Client: Which surface of the target does this minibinder cover?

Consultant: A largely hydrophobic patch where a helix, strands and loops meet on a nuclear transport factor 2 family protein from Pseudomonadota. Every structure and outcome here is a prediction, with no measurements behind it.

Client: The target is: MSSELPDCVARYFAADDTTDDRDLAACFSDDVRIHDEGGEHHGTAAALAWWHAARRRYDFHAEPREVQQDADRLTVRAQVTGTFPGSPIMLDHVFTLRGGRIAALAIG

The 79-residue starting binder is: SPAEDDELVLAIARELMPPEEFERFEFFFRHDRYFVRRGFRQQVERGLIATREQAVEFVERAVAFFRILERLERARRAR

Folding the sequences together gives this model.
């Protein structure tokens, strides 16, 4: 599964508490937009803050299961596990890629 | 159906808490905070929740989780 993912997306999913923020930031374009149900985040600093907040409280992690690509859009259906009562849950991660980097990410 | 699933969760939750707390839980649930609403629906679709007893067990866990989150929010605001 992970060998089918573009490098920036594979590195995004592999990132954890030991990952250098510079390595995680390198996955994103400078003008990246992230849309999560909680709002929108723009730029690499905001993306890093969002990433840390999303994972900090309840041990969330996502494991890619299915990948579908259509041009520059990559949909990864991932199993998200954590301490929340509905765990595990399947969520689509829709990436827009540009220049080998993530330009947009929508999770829903 | 998703509407029937929502109504079942809320009917069970209404029995587990005082009215003012239920109103806050309903808001939490309808906004799918921490994927509780979608998580319930997916477990029904997968057959992991097939009986009222199983639905009650899920909702009890969701209510306990909601109460923990509210306690954490209260502590954060007290800083």
């Amino acid at each position: 599964m992970s060998s089918e993912l573009p490098d920036c997306v594979a590195r995004y999913f592999a990132a954890d508490d030991t990952t250098d923020d510079r390595d995680l930031a390198a996955c994103f374009s400078d003008d990246v937009r992230i849309h999560d149900e909680g709002g929108e985040h723009h730029g690499t600093a905001a993306a890093l803050a969002w990433w840390h907040a999303a994972r900090r409280r309840y041990d969330f992690h996502a494991e890619p299961r299915e990948v579908q690509q259509d041009a520059d859009r990559l949909t990864v259906r991932a199993q998200v596990t954590g301490t929340f009562p509905g765990s595990p849950i399947m969520l689509d991660h829709v990436f827009t890629l540009r220049g080998g980097r993530i330009a947009a990410l929508a999770i829903g | 159906s998703p509407a029937e699933d929502d109504e079942l969760v809320l009917a069970i939750a209404r029995e587990l808490m005082p009215p003012e707390e239920f109103e806050r839980f309903e808001f939490f649930f309808r906004h799918d905070r921490y994927f509780v609403r979608r998580g319930f629906r997916q477990q029904v679709e997968r057959g992991l929740i097939a009986t009222r007893e199983q639905a009650v067990e899920f909702v009890e866990r969701a209510v306990a989780f909601f109460r923990i989150l509210e306690r954490l929010e209260r502590a954060r605001r007290a800083r």

Each mutant builds on the incumbent, the best design so far. R38, in the binder's second helix, rests against target G108. With R38M, does the binder hold on any differently?

Consultant: Yes, it is predicted to hold far better, so R38M stays. Methionine only grazes target I89, but the pose shifts: binder F35 reaches target V80, and binder R37 forms a salt bridge with target E37. Removing a charge beside hydrophobic strands probably lets the helix settle.

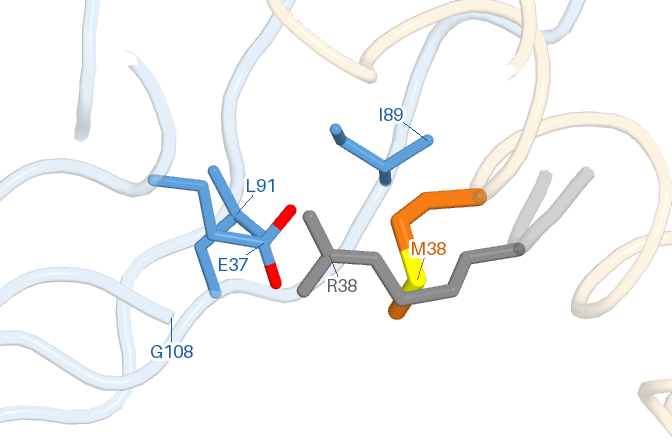
R38M near target E37, I89, L91 and G108, with the old side chain gray, the new orange and target residues blue. Only one of the repeated predictions is pictured each time, with dashes for its possible hydrogen bonds; the discussion ignores those that don't recur across predictions.

Client: Binder G39 skims target G86 and I89. Does G39Y leave binding intact?

Consultant: No, predicted binding is severely impaired. No reliable pose emerges, suggesting that a ring cannot fit so close to the target loop.

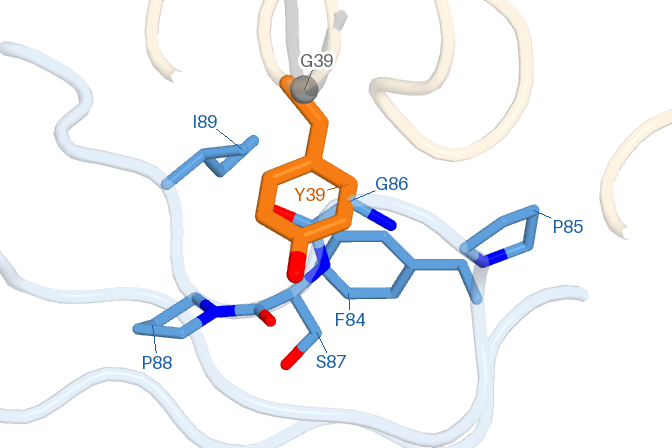
G39Y, overlaid on the incumbent's pose, beside target F84 through I89.

Client: Binder F28 brushes target R57 and Y58; R33 pairs with target D36 and touches A54 and Y58; F35 sits among target Y58, F60, V80, F84, I89 and L91; V36 meets target P85. Which way does binding move with F28E, R33Q, F35Y and V36F?

Consultant: Downward, in the prediction. E28 and Q33 lose steady contact, F36 still meets target P85, and Y35 hydrogen-bonds to target D36 but loses V80. Burying a hydroxyl may be costly, though no single substitution can be blamed.

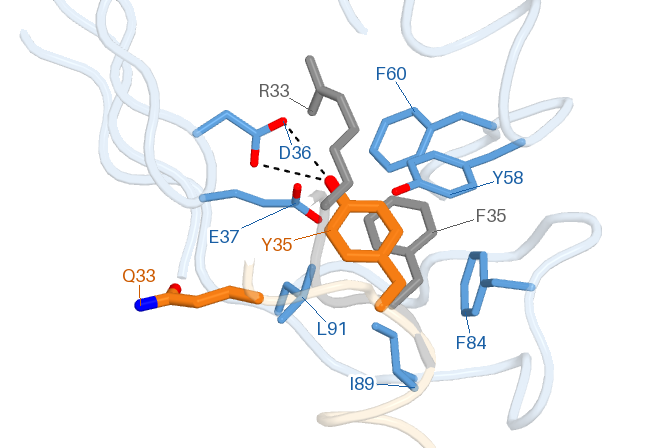
F35Y and R33Q near target D36, Y58, F60 and F84.

Client: What is the expected effect of F35A alone, in that hydrophobic pocket?

Consultant: It is expected to diminish binding. Alanine reaches only target Y58 and F84, probably leaving the pocket underfilled.

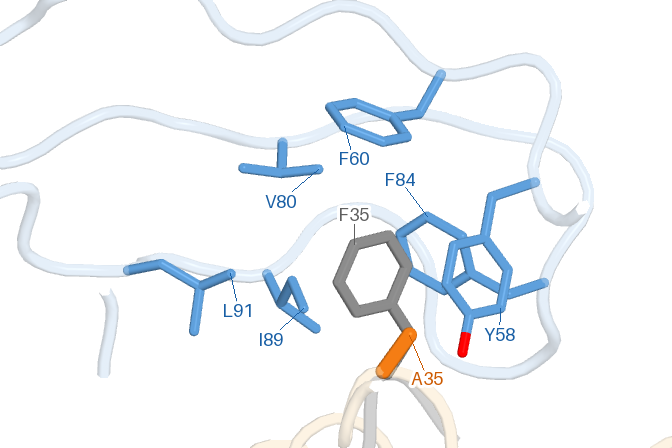
F35A among target Y58, F60, V80, F84, I89 and L91.

Client: Binder P2 has no lasting contact, while F28, R33 and F35 all border target Y58. How does a mutant with P2L, F28N, R33G and F35S compare?

Consultant: It probably underperforms the incumbent. L2 stays uninvolved, N28 and G33 graze target R57 and E37 respectively, and S35 keeps only target F84. Losing the pocket's ring is a plausible cause, given F35A.

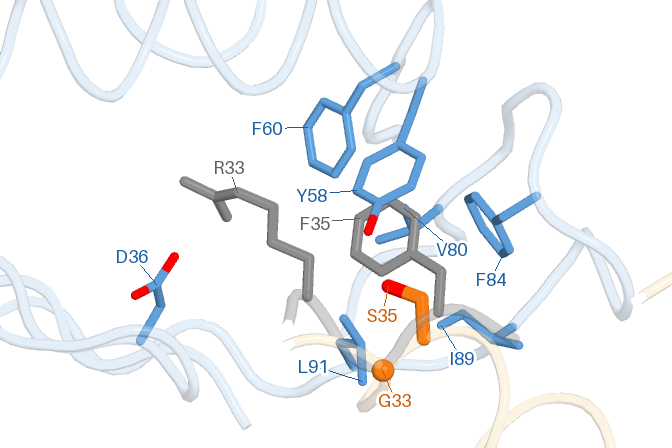
F35S and R33G near target D36, Y58 and F84.

Client: Any penalty from R33G alone, replacing the arginine that contacts target D36, A54 and Y58?

Consultant: None; it's a predicted bonus, and it carries forward. Glycine just brushes target Y58, while binder Y34 gains a backbone hydrogen bond to Y58 and contact with target G108. Removing bulk may allow a closer fit that outweighs the salt bridge. The previous mutant apparently masked this benefit.

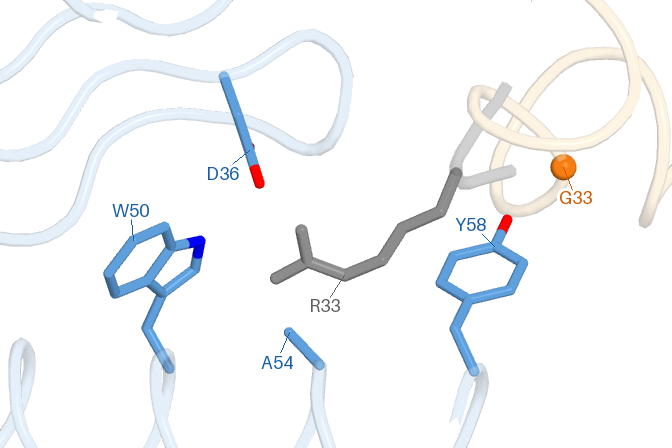
R33G near target D36, W50, A54 and Y58.

Client: Besides that backbone bond, binder Y34 lies against target E37, L91 and G108. Does Y34H change the hold?

Consultant: Not really; the modelled hold is about the same, and the incumbent stays. Histidine keeps target E37 and the backbone bond, so the other contacts seem dispensable.

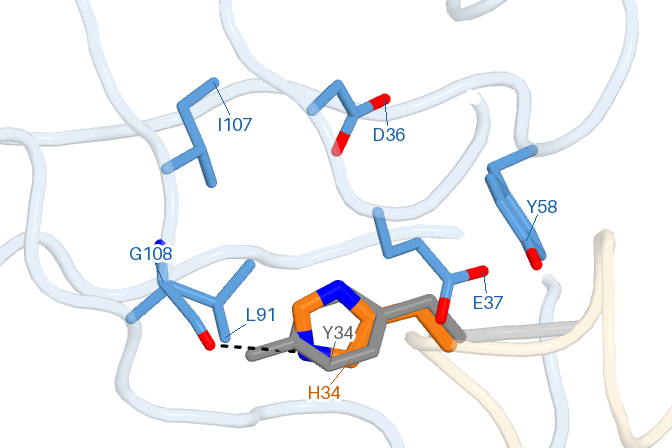
Y34H near target E37, Y58, L91 and G108.

Client: Binder H31 lacks steady contact, V36 meets target P85, R37 pairs with target E37, and Q43 skims target G86. Do H31T, V36L, R37H and Q43T leave binding intact?

Consultant: No, they impair predicted binding. T31 grazes target G38, L36 and T43 keep the same neighbours, and H37 hydrogen-bonds to target E37. Binder R46 gains a bond to target P88's backbone, but losing the salt bridge and binder Y34's backbone bond may matter more.

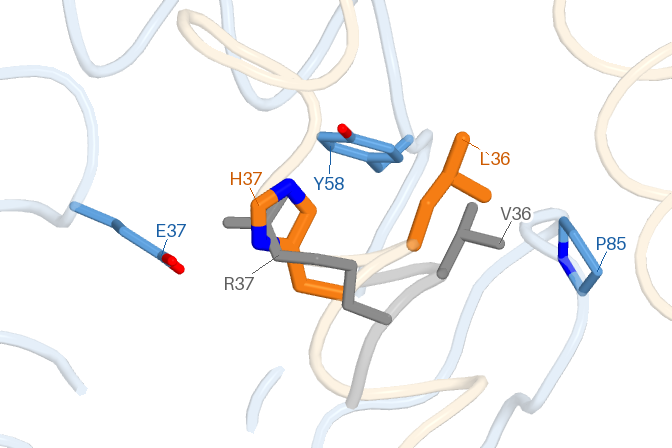
V36L and R37H near target E37, Y58 and P85.

Client: Binder Q42 touches target I89 and hydrogen-bonds to M90's backbone. Which direction does Q42R take binding?

Consultant: Sharply downward, as computed. Arginine keeps the bond but loses I89. Despite new polar contacts elsewhere, binder Y34 and M38 lose packing, and binder D6 nears like-charged target E37. The longer, charged side chain probably unsettles the fit.

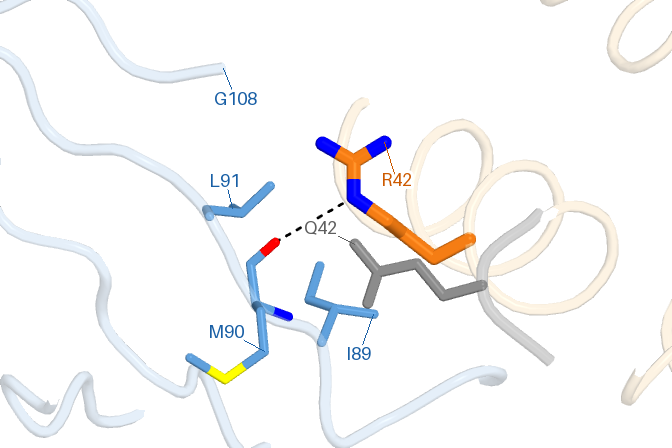
Q42R near target I89, M90, L91 and G108.

Client: What should I expect from V36A, where the binder leans on target P85?

Consultant: Expect diminished binding. Alanine still touches P85, and binder A62 and F65 gain target P85 and T83 respectively, so the contacts don't readily explain the loss.

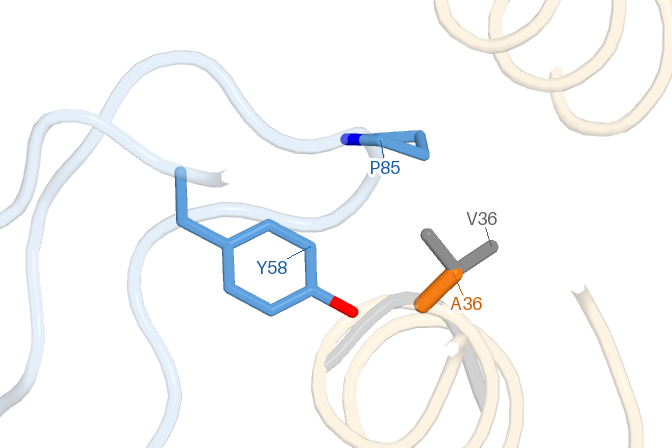
V36A beside target Y58 and P85.

Client: Binder F35 fills its pocket and now has a backbone hydrogen bond to target Y58. How does F35W compare with the incumbent?

Consultant: It probably underperforms by a wide margin. Tryptophan touches the same pocket residues, but binder positions 34 and 35 lose their backbone bonds, and binder D32 loses its salt bridge to target R57. The larger ring may wedge the helix outward.

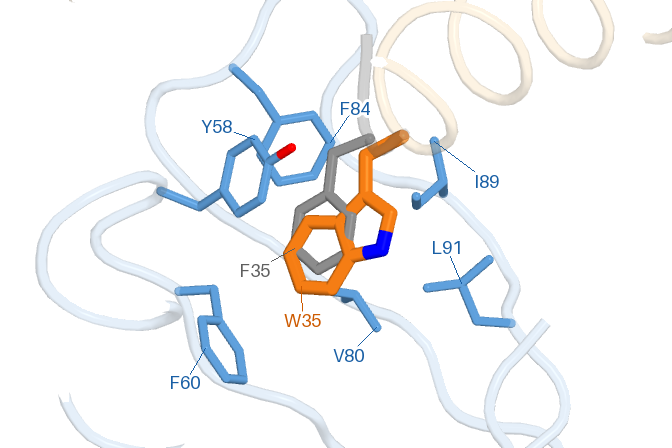
F35W among target Y58, F60, V80, F84, I89 and L91.

Client: Binder R46 only brushes target P88 and M90. Any penalty from R46V?

Consultant: Yes, a large predicted penalty, with no dependable pose. Such light contacts don't explain it, although valine's poor fit to helices might contribute.

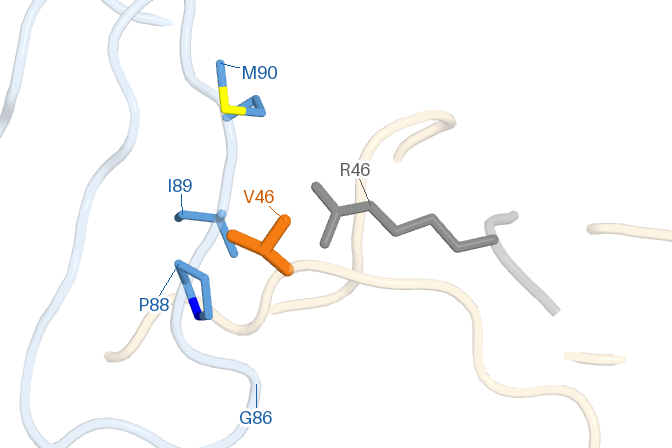
R46V, overlaid on the incumbent's pose, near target P88 and M90.

Client: Binder D32 lies against target R57 in a salt bridge and has a backbone bond to target Y58. Does D32P hold on differently?

Consultant: Yes, it is predicted to hold better, and becomes the incumbent. Proline gives up R57 but keeps the backbone bond, while binder Y34 gains a hydrogen bond to target D36 and binder R61 meets target P85. Proline's rigidity may favor this seating.

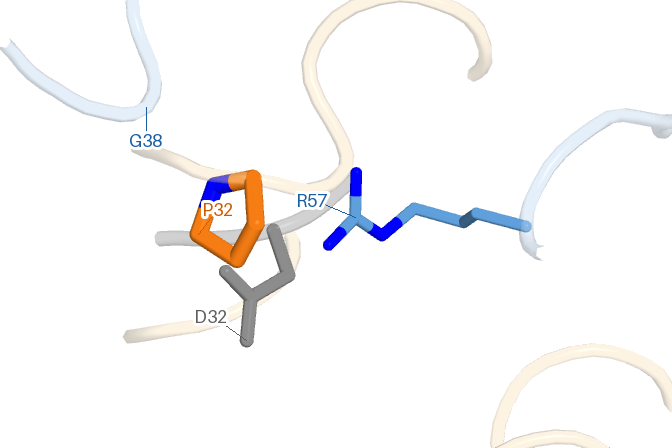
D32P near target G38 and R57.

Client: Binder P32 and Y34 bond to target Y58, and Y34 also contacts target D36, E37, L91 and I107. Binder G39 skims target G86 and I89, and A62, in the binder's third helix, grazes target P85. Do P32D, Y34L, G39A and A62L leave binding intact?

Consultant: Yes, and predicted binding improves, so all four carry forward. D32 regains target R57, L34 touches target D36, E37 and I107 without the hydrogen bonds, A39 nestles against target F84 and G86, and L62 merely grazes target P85. Alanine may fill a small gap, but its contribution isn't isolated.

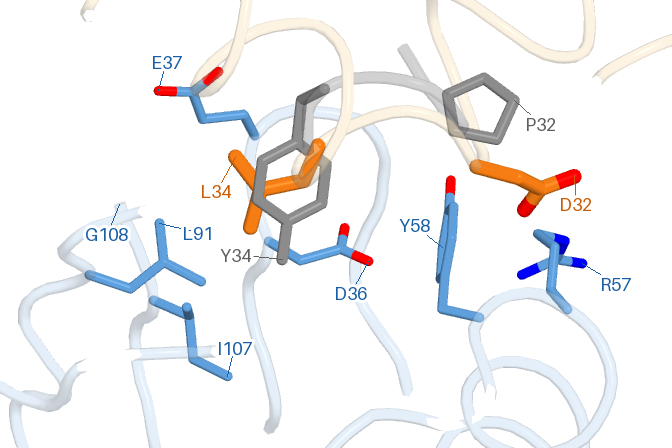
Y34L and P32D near target D36, E37, R57 and I107.

Client: Binder F28 now rests on target R57 and Y58. Which way does F28A move binding?

Consultant: Neither way appreciably, in the prediction, so F28 stays. Alanine makes no lasting contact, suggesting that this packing at the rim adds little.

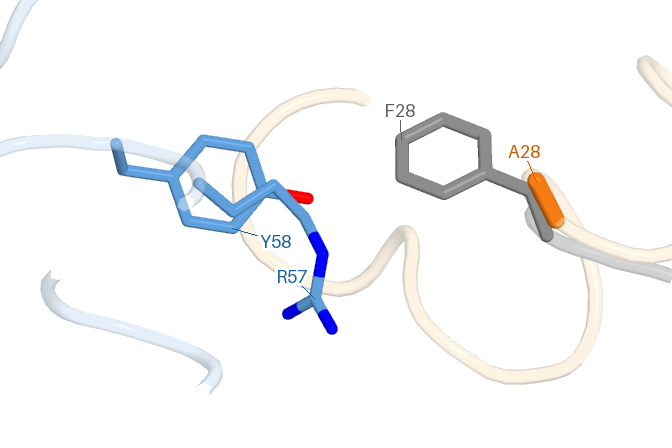
F28A beside target R57 and Y58.

Client: Binder A39 sits against target F84 and G86. What is the expected effect of A39L?

Consultant: It is expected to diminish binding greatly. Leucine touches target G86 and I89, but both it and binder V36 lose target F84. As with tyrosine, the space seems too tight.

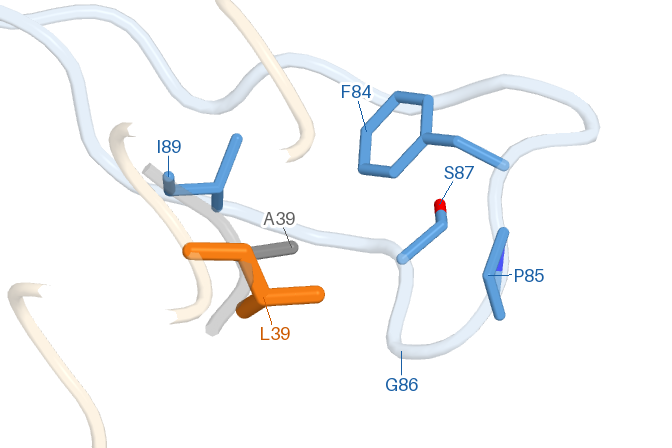
A39L near target F84, G86 and I89.

Client: Which design is best overall?

Consultant: The one carrying R33G, Y34L, R38M, G39A and A62L, predicted to bind far better than the start: SPAEDDELVLAIARELMPPEEFERFEFFFRHDGLFVRMAFRQQVERGLIATREQAVEFVERLVAFFRILERLERARRAR

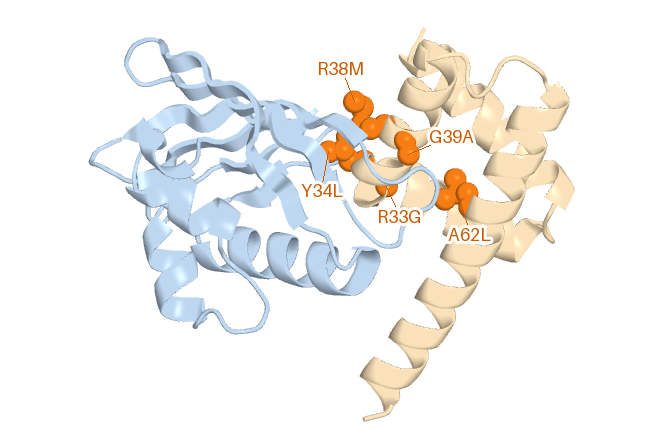
The final complex, with the target pale blue, the binder pale orange and changed side chains as orange spheres.

Client: What does this target want from a binder?

Consultant: The predictions favor a helix that puts phenylalanine at binder position 35 into the hydrophobic pocket, with methionine at 38 beside the strands, valine at 36 against the loop, and glutamine at 42 bonding to target M90's backbone. They favor glycine at 33, a small residue at 39, and keeping R46. In the modelled complex, binder F58 and F65 cover the loop around target P85, binder D32 pairs with target R57, and binder R37 and R41 pair with target E37.

Binder positions 28, 32 and 34 tolerate some change. The predictions argue against shrinking or enlarging F35, trimming V36, placing arginine at 38 or 42, and putting a bulky side chain at 39.